Changing a nanobody against a Methanosarcina zinc-binding protein

The target is a zinc-binding protein from Methanosarcina, or possibly one domain of it: MPESKSSSSDGTVLIFPCAGATNLGQLSTRLGIEMENRGLGTFKCTSGIGSQRSDFLIAAARCDKIIAIDGCDFNCSMKMLRRAGFEADRHIILTRELGMKLNRELNVPDTLLSESIEKLADKL

The starting nanobody, numbered sequentially like the target and not by an antibody scheme: QVQLVETGGGLVQPGGSLRLSCTASGFSIKTYVLTWYRQAPGKQRELVAVISKDSKKINYTDSVRGRFTISRDNTKNMVYLQMNSLKPEDTAVYYCNVGELDSWGQGTQVTVSS

Here is the predicted structure of the unmutated complex.
Amino acid sequence: MPESKSSSSDGTVLIFPCAGATNLGQLSTRLGIEMENRGLGTFKCTSGIGSQRSDFLIAAARCDKIIAIDGCDFNCSMKMLRRAGFEADRHIILTRELGMKLNRELNVPDTLLSESIEKLADKL
Amino acid sequence: QVQLVETGGGLVQPGGSLRLSCTASGFSIKTYVLTWYRQAPGKQRELVAVISKDSKKINYTDSVRGRFTISRDNTKNMVYLQMNSLKPEDTAVYYCNVGELDSWGQGTQVTVSS
Repeated sequence: MPESKSSSSDGTVLIFPCAGATNLGQLSTRLGIEMENRGLGTFKCTSGIGSQRSDFLIAAARCDKIIAIDGCDFNCSMKMLRRAGFEADRHIILTRELGMKLNRELNVPDTLLSESIEKLADKL
Repeated sequence: QVQLVETGGGLVQPGGSLRLSCTASGFSIKTYVLTWYRQAPGKQRELVAVISKDSKKINYTDSVRGRFTISRDNTKNMVYLQMNSLKPEDTAVYYCNVGELDSWGQGTQVTVSS
């Protein structure tokens, strides 16, 4: 039987990436997926917050920790959360955390993903 | 037995105010998210407001933002909805809800009529 994540008595961690149309916007989505695959939280559709879907708003209010991942300082994920009345407990800005510049390379290399999750692990 | 009871509804003129209360029994609300929903005649039930267990995360549907205030008192096991600047469009049955328990009250009628 696989171990249940709910048995840790820690609450639910929700991850809201910006999913922007840049290398780091796409990386934010890839990181959210990889964090879920590693049991570090649940990847959530940030546009569901922006569109005010009831189930997403209730989930965000219920969870114990909100992680927002923005590709850059425009902060789309954080802005959507704040407009809905939520602050993130952890806000990751990939240009700052990784020291990288934005470009339009939308296909994130697996090596960049692997390096990024390792660099960010202590900040999660 | 888990039970939610809404009170405070009534008839009010446009621009008026009402304060709804929801009393929970059979469980403590302090570990749960609390919500208010409303259902107007012929309409689907819609979310009005949500409040997290520590009151730090609060959301309102756009049509009531700035006019309604949700709050909770965990020691009295109650949740509240202060409704100001009421409009005829706010006419509905209002329900408090704990979604984690799929628990609903019977509702309280709010009627805003000139």

All structures and binding outcomes here are computational predictions, and none has been measured.

What does E100D, in the binder's CDR3, do to the starting design? The variant is expected to be a much stronger binder and becomes the current lead. E100 forms a salt bridge with target R62, whereas D100, one carbon shorter, gives that up and rests against target I58. Binder V2, F27 and Y32 also gain contact with target P2. The shorter acid may let the binder settle closer to the target's N-terminus.

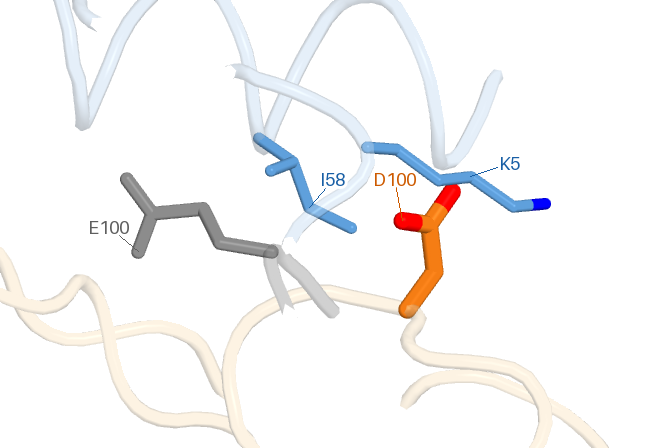
E100D near target K5 and I58, with the old binder laid onto the new pose, the old side chain gray, the new one orange and target residues blue. Dashes in these pictures mark polar contacts in a single prediction; the description keeps to bonds found in a majority of the models.

How does the current lead respond to T35M in CDR1? The change is predicted to be strongly deleterious. Binder T35 lies against target I58, on a helix, but with methionine the complex cannot be modelled reliably. The longer side chain may be hard to accommodate there.

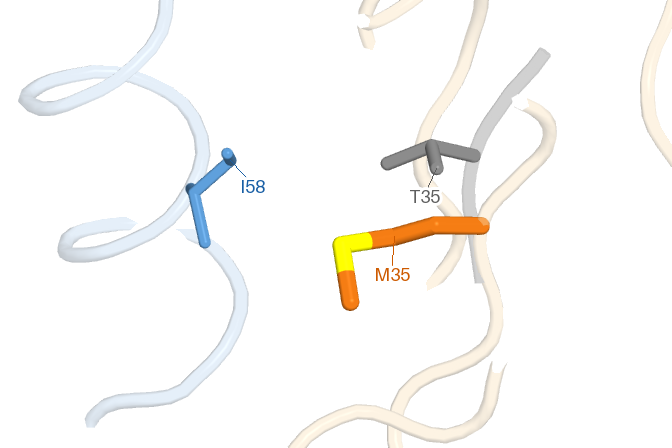
T35M beside target I58.

What follows from V33K, also in CDR1? This variant is expected to be a far weaker binder. Binder V33 touches target A61 and R62, and the lysine version has no dependable placement. A long, charged side chain probably makes a poor substitute for a compact hydrophobic one against this helix.

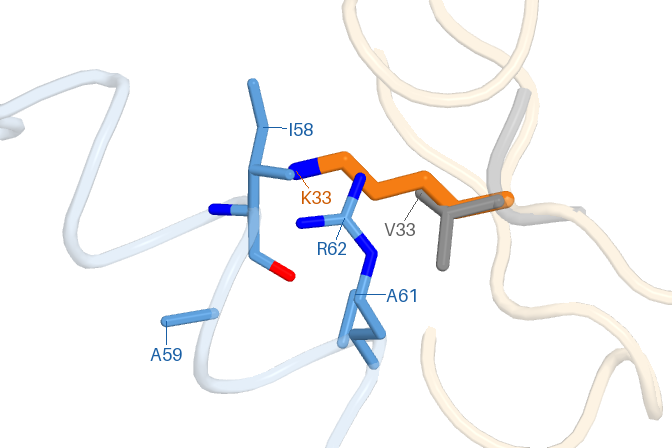
V33K near target I58, A61 and R62, with the variant laid onto the earlier design's pose.

How does F27L fare in the same loop? It is predicted to be highly deleterious. The binder's F27 meets target M1 and P2, while the leucine variant's position on the target is uncertain. Leucine is still hydrophobic but lacks the flat ring, which may matter for covering these residues or shaping CDR1.

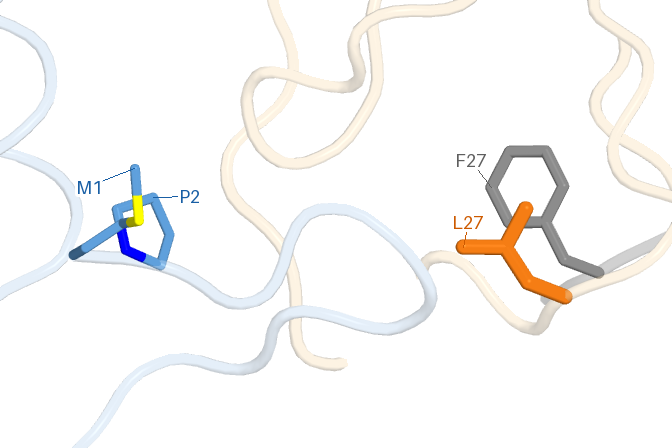
F27L beside target M1 and P2.

What is the effect of I58L in the binder's CDR2? The result is expected to be a much weaker binder. Both side chains only graze target A84 and G85. Elsewhere, binder K57 loses a hydrogen bond to the backbone of target A61, and binder D100 gains one to that of target S6. These shifts do not clearly explain so large a drop.

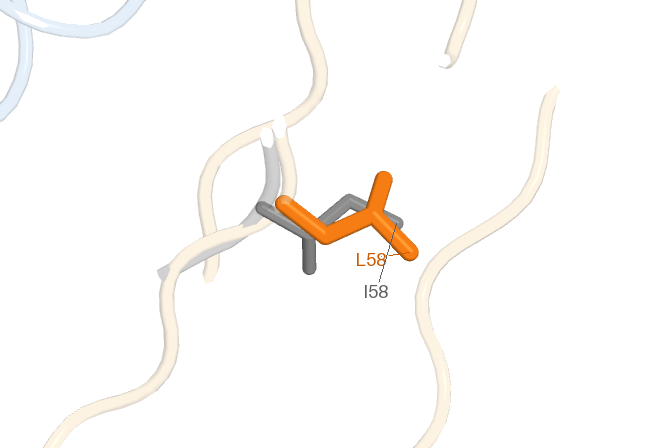
Binder I58L, with no target residue close enough to be drawn.

What happens with F27V in CDR1? The change is predicted to be severely deleterious. Phenylalanine reaches target M1 and P2, but valine yields no trustworthy model of the complex. Together with leucine, this suggests that hydrophobic character alone is not enough at binder position 27.

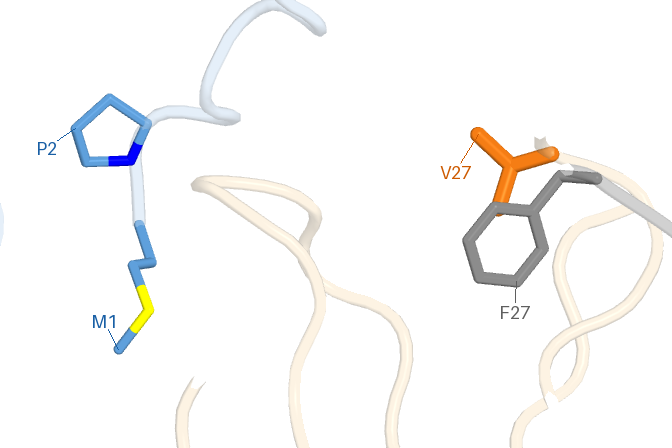
F27V beside target M1 and P2.

How does G99D in CDR3 compare with the current lead? It is predicted to be neutral and is not kept. Binder G99 hardly touches target I58 and R62, while aspartate forms a salt bridge with R62. Charged groups must shed water to pair up, which may cancel the gain.

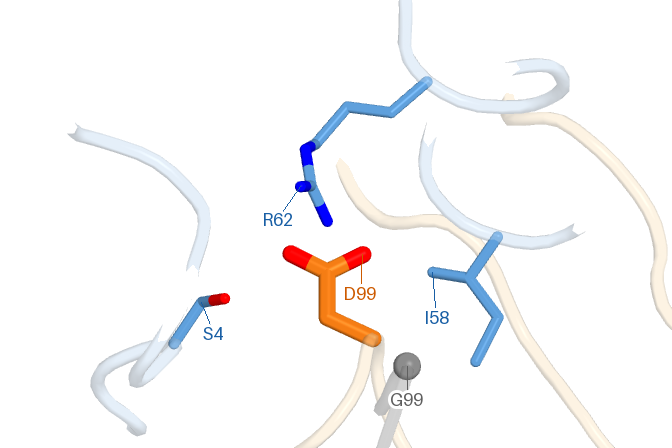
G99D near target S4, I58 and R62.

What about G99Q at the same position? This change is also predicted to be neutral, so glycine stays. Glutamine replaces glycine's faint contacts by leaning on target R62, while binder D100 loses touch with target I58. Position 99 appears to have room for a polar side chain without profiting from one.

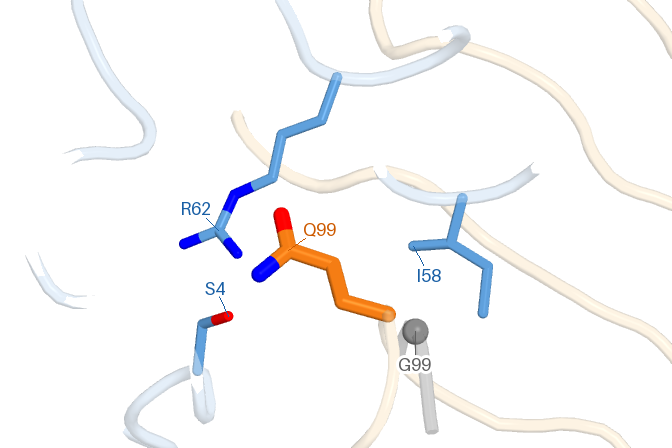
G99Q near target S4, I58 and R62.

What does K57S do in CDR2? It gives what is expected to be a far weaker binder. Binder K57 hydrogen-bonds to the backbone of target A60, A61 and C63 and lies against A61 and F86. With serine, no reliable binding arrangement emerges. Backbone carbonyls at the end of a helix welcome a positive group, and serine has neither the charge nor, probably, the reach.

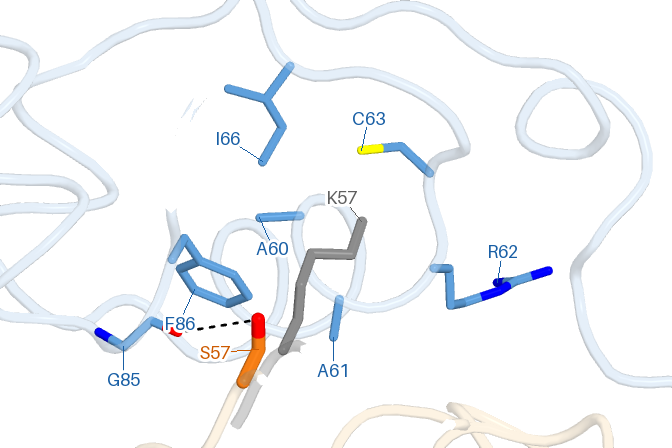
K57S near target A60, A61, C63 and F86.

How does the trial of D100Y in CDR3 turn out? The change is predicted to be strongly deleterious. Binder D100 sits against target I58, whereas the tyrosine variant cannot be placed with confidence. A bulky ring may not fit where the short acid does.

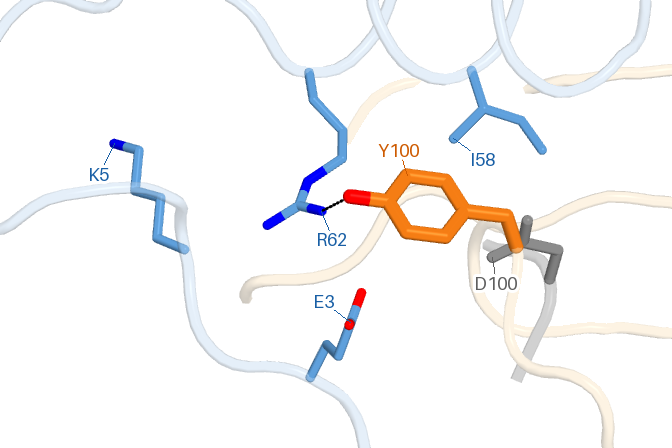
D100Y near target E3, K5, I58 and R62.

What comes of K57R in CDR2? It is predicted to be beneficial, and the current lead now carries K57R/E100D. Arginine keeps lysine's hydrogen bonds to the backbone of target A60 and C63, though not A61, and still lies against A61 and F86. It also reaches target I66, on a strand, and forms a salt bridge with target D89. Its longer reach and broad, charged tip seem to engage the backbone and the acid together.

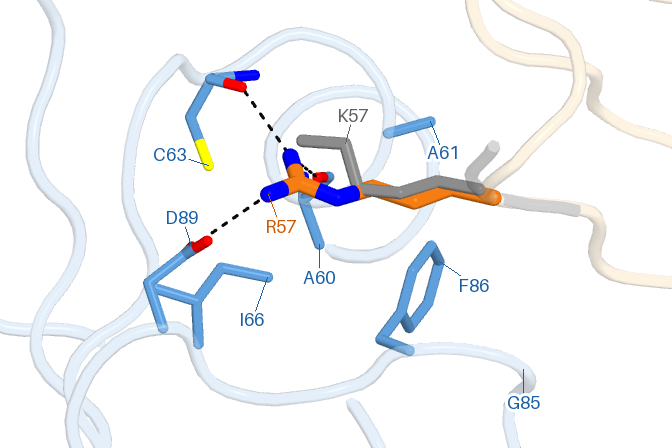
K57R near target A60, A61, C63, I66, F86 and D89.

How does the current lead take F27Y in CDR1? The variant is expected to be a much weaker binder. Phenylalanine's contacts with target M1 and P2 give way to an unreliable model, although tyrosine adds only a hydroxyl. Since leucine and valine also fare badly, the position may need both the ring and its nonpolar tip.

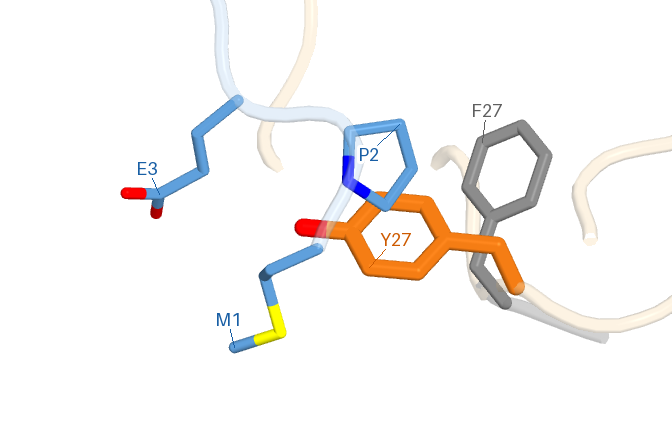
F27Y near target M1, P2 and E3.

What happens when D100E restores the original CDR3 residue? The reversal is predicted to be highly deleterious. Glutamate leaves target I58 and regains the salt bridge with target R62. Binder L47 picks up target L57, and binder R57 adds contacts with target C63 and D64, but binder V2 and F27 lose their hold on the target's N-terminus. This mirrors the first trial, again suggesting that side-chain length affects how the whole binder sits.

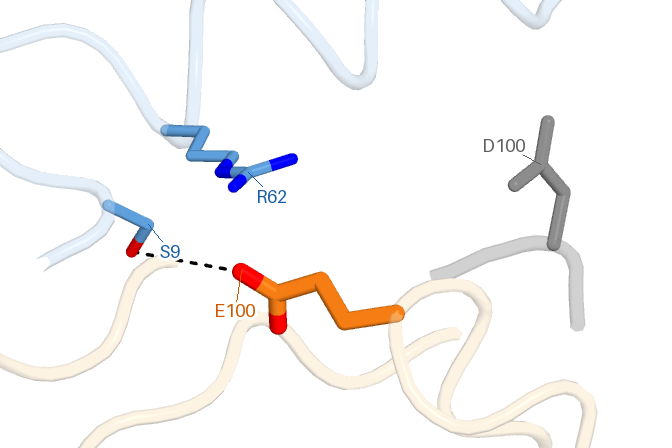
D100E near target S9 and R62, with the old binder laid onto the new pose.

What is the outcome of D100T? A far weaker binder is expected. Threonine trades aspartate's contact with target I58 for a hydrogen bond to target E3. Binder N59 loses its hydrogen bond to target Q52 while settling against A84 and F86, and binder R57 adds contact with target C63. Considering glutamate and tyrosine too, position 100 seems to need short length and negative charge together.

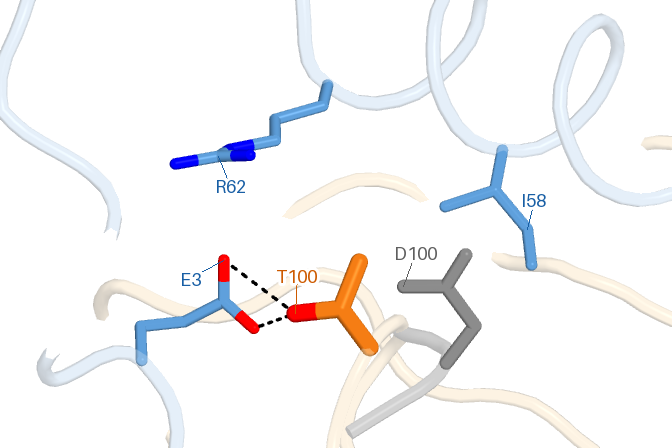
D100T near target E3, I58 and R62.

How does V33E in CDR1 fare? It is predicted to be severely deleterious. Valine fits against target A61 and R62, but glutamate produces no credible complex despite the nearby positive charge. With both lysine and glutamate disfavored, binder position 33 probably calls for a small nonpolar side chain.

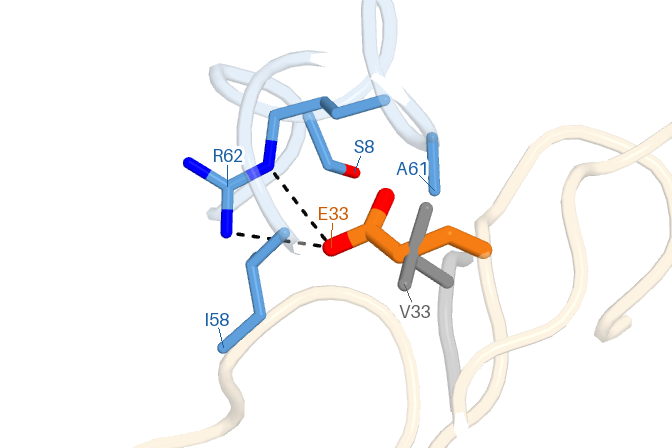
V33E near target S8, I58, A61 and R62.

What does Y32D do next door? The change is predicted to be neutral and is not carried forward. Binder Y32 touches target P2, whereas aspartate forms a salt bridge with target R62. Binder D100 also pairs with R62, and binder V50 meets target A61, while binder V2 and F27 let go of the target's N-terminus. The gains and losses may roughly balance.

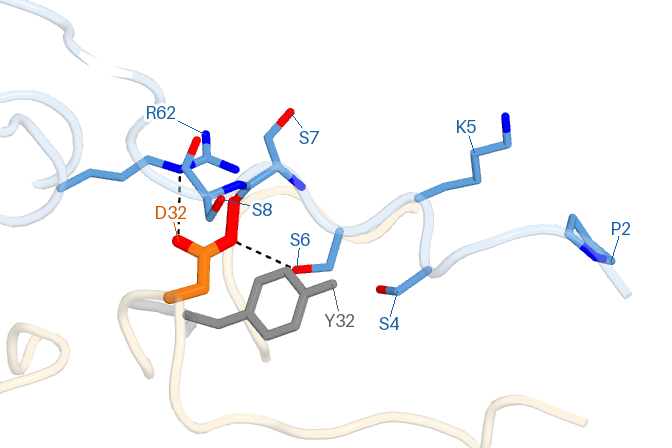
Y32D near target P2, S4, K5 and R62.

What is the effect of I29F in CDR1? This variant is expected to be a weaker binder. Neither isoleucine nor phenylalanine makes a consistent contact with the target, so contacts do not explain the result. The larger ring might disturb the loop's shape.

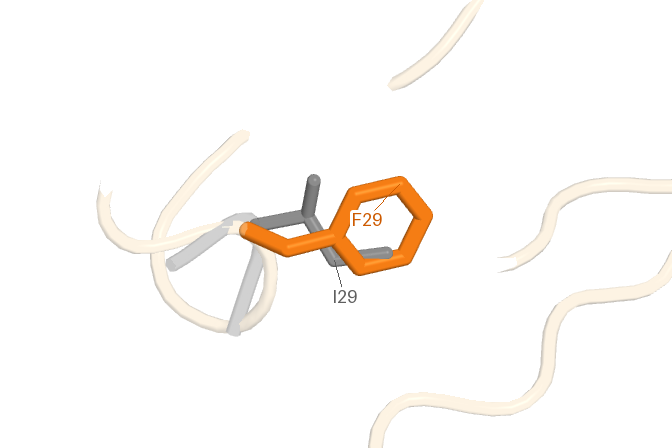
I29F, with no target residue close enough to be drawn.

How does V50L in CDR2 compare with the current lead? It is expected to be a stronger binder, making V50L/K57R/E100D the current lead. Binder V50 only brushes target I58 and A61, while leucine nestles against target L57 and I58. Its extra carbon plausibly closes a gap over this hydrophobic face of the helix.

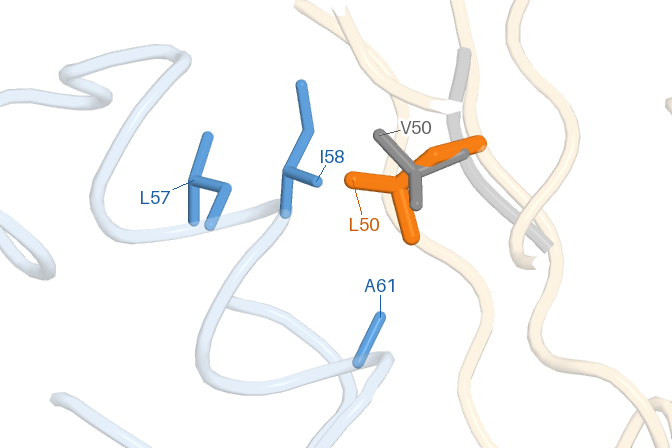
V50L near target L57, I58 and A61.

What does T35M in CDR1 do with L50 and R57 in place? It is predicted to be deleterious, though less so than before, and threonine stays. Both side chains touch target I58. With methionine, binder D100 loses its own contact with I58, while binder R65 gains a hydrogen bond to the backbone of target R83. The longer side chain may crowd the space around I58.

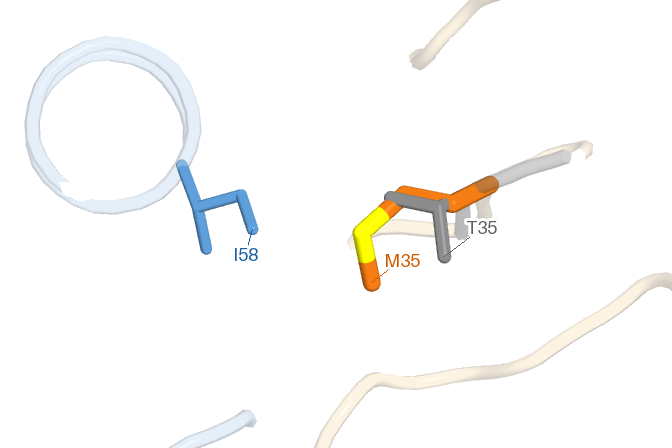
T35M beside target I58.

The best design overall carries V50L/K57R/E100D and is expected to be a much stronger binder than the start, with a confidently modelled interface: QVQLVETGGGLVQPGGSLRLSCTASGFSIKTYVLTWYRQAPGKQRELVALISKDSKRINYTDSVRGRFTISRDNTKNMVYLQMNSLKPEDTAVYYCNVGDLDSWGQGTQVTVSS

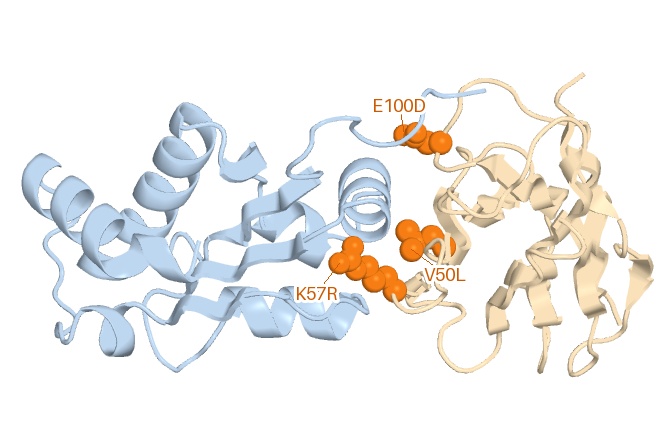
The final complex, with the target pale blue, the binder pale orange and the side chains that differ from the start as orange spheres.

The predictions favor close, mostly nonpolar coverage of the target helix bearing S54, L57, I58, A61 and R62. On the binder, that means compact V33 and T35 and a leucine at position 50, supported by L47 and S52. At the helix's end they favor a long, positive side chain at binder position 57, ideally arginine, which bonds to the backbone of target A60 and C63 and reaches D89. Nearby, binder N59 and the backbone of Y60 hydrogen-bond to target Q52.

Aspartate is the preferred residue of those tried at binder position 100, beside target I58. Binder V2, F27 and Y32 cover target M1 and P2, with phenylalanine clearly favored at 27, although Y32D suggests that other contacts can make up for this patch.

The predictions argue against a charge at binder position 33, methionine at 35, serine at 57, and glutamate, threonine or tyrosine at 100. They also favor leaving binder I29 and I58 alone, even though these make little or no contact. Finally, a salt bridge to target R62 is not worth pursuing for its own sake, since no change that introduces one improves predicted binding.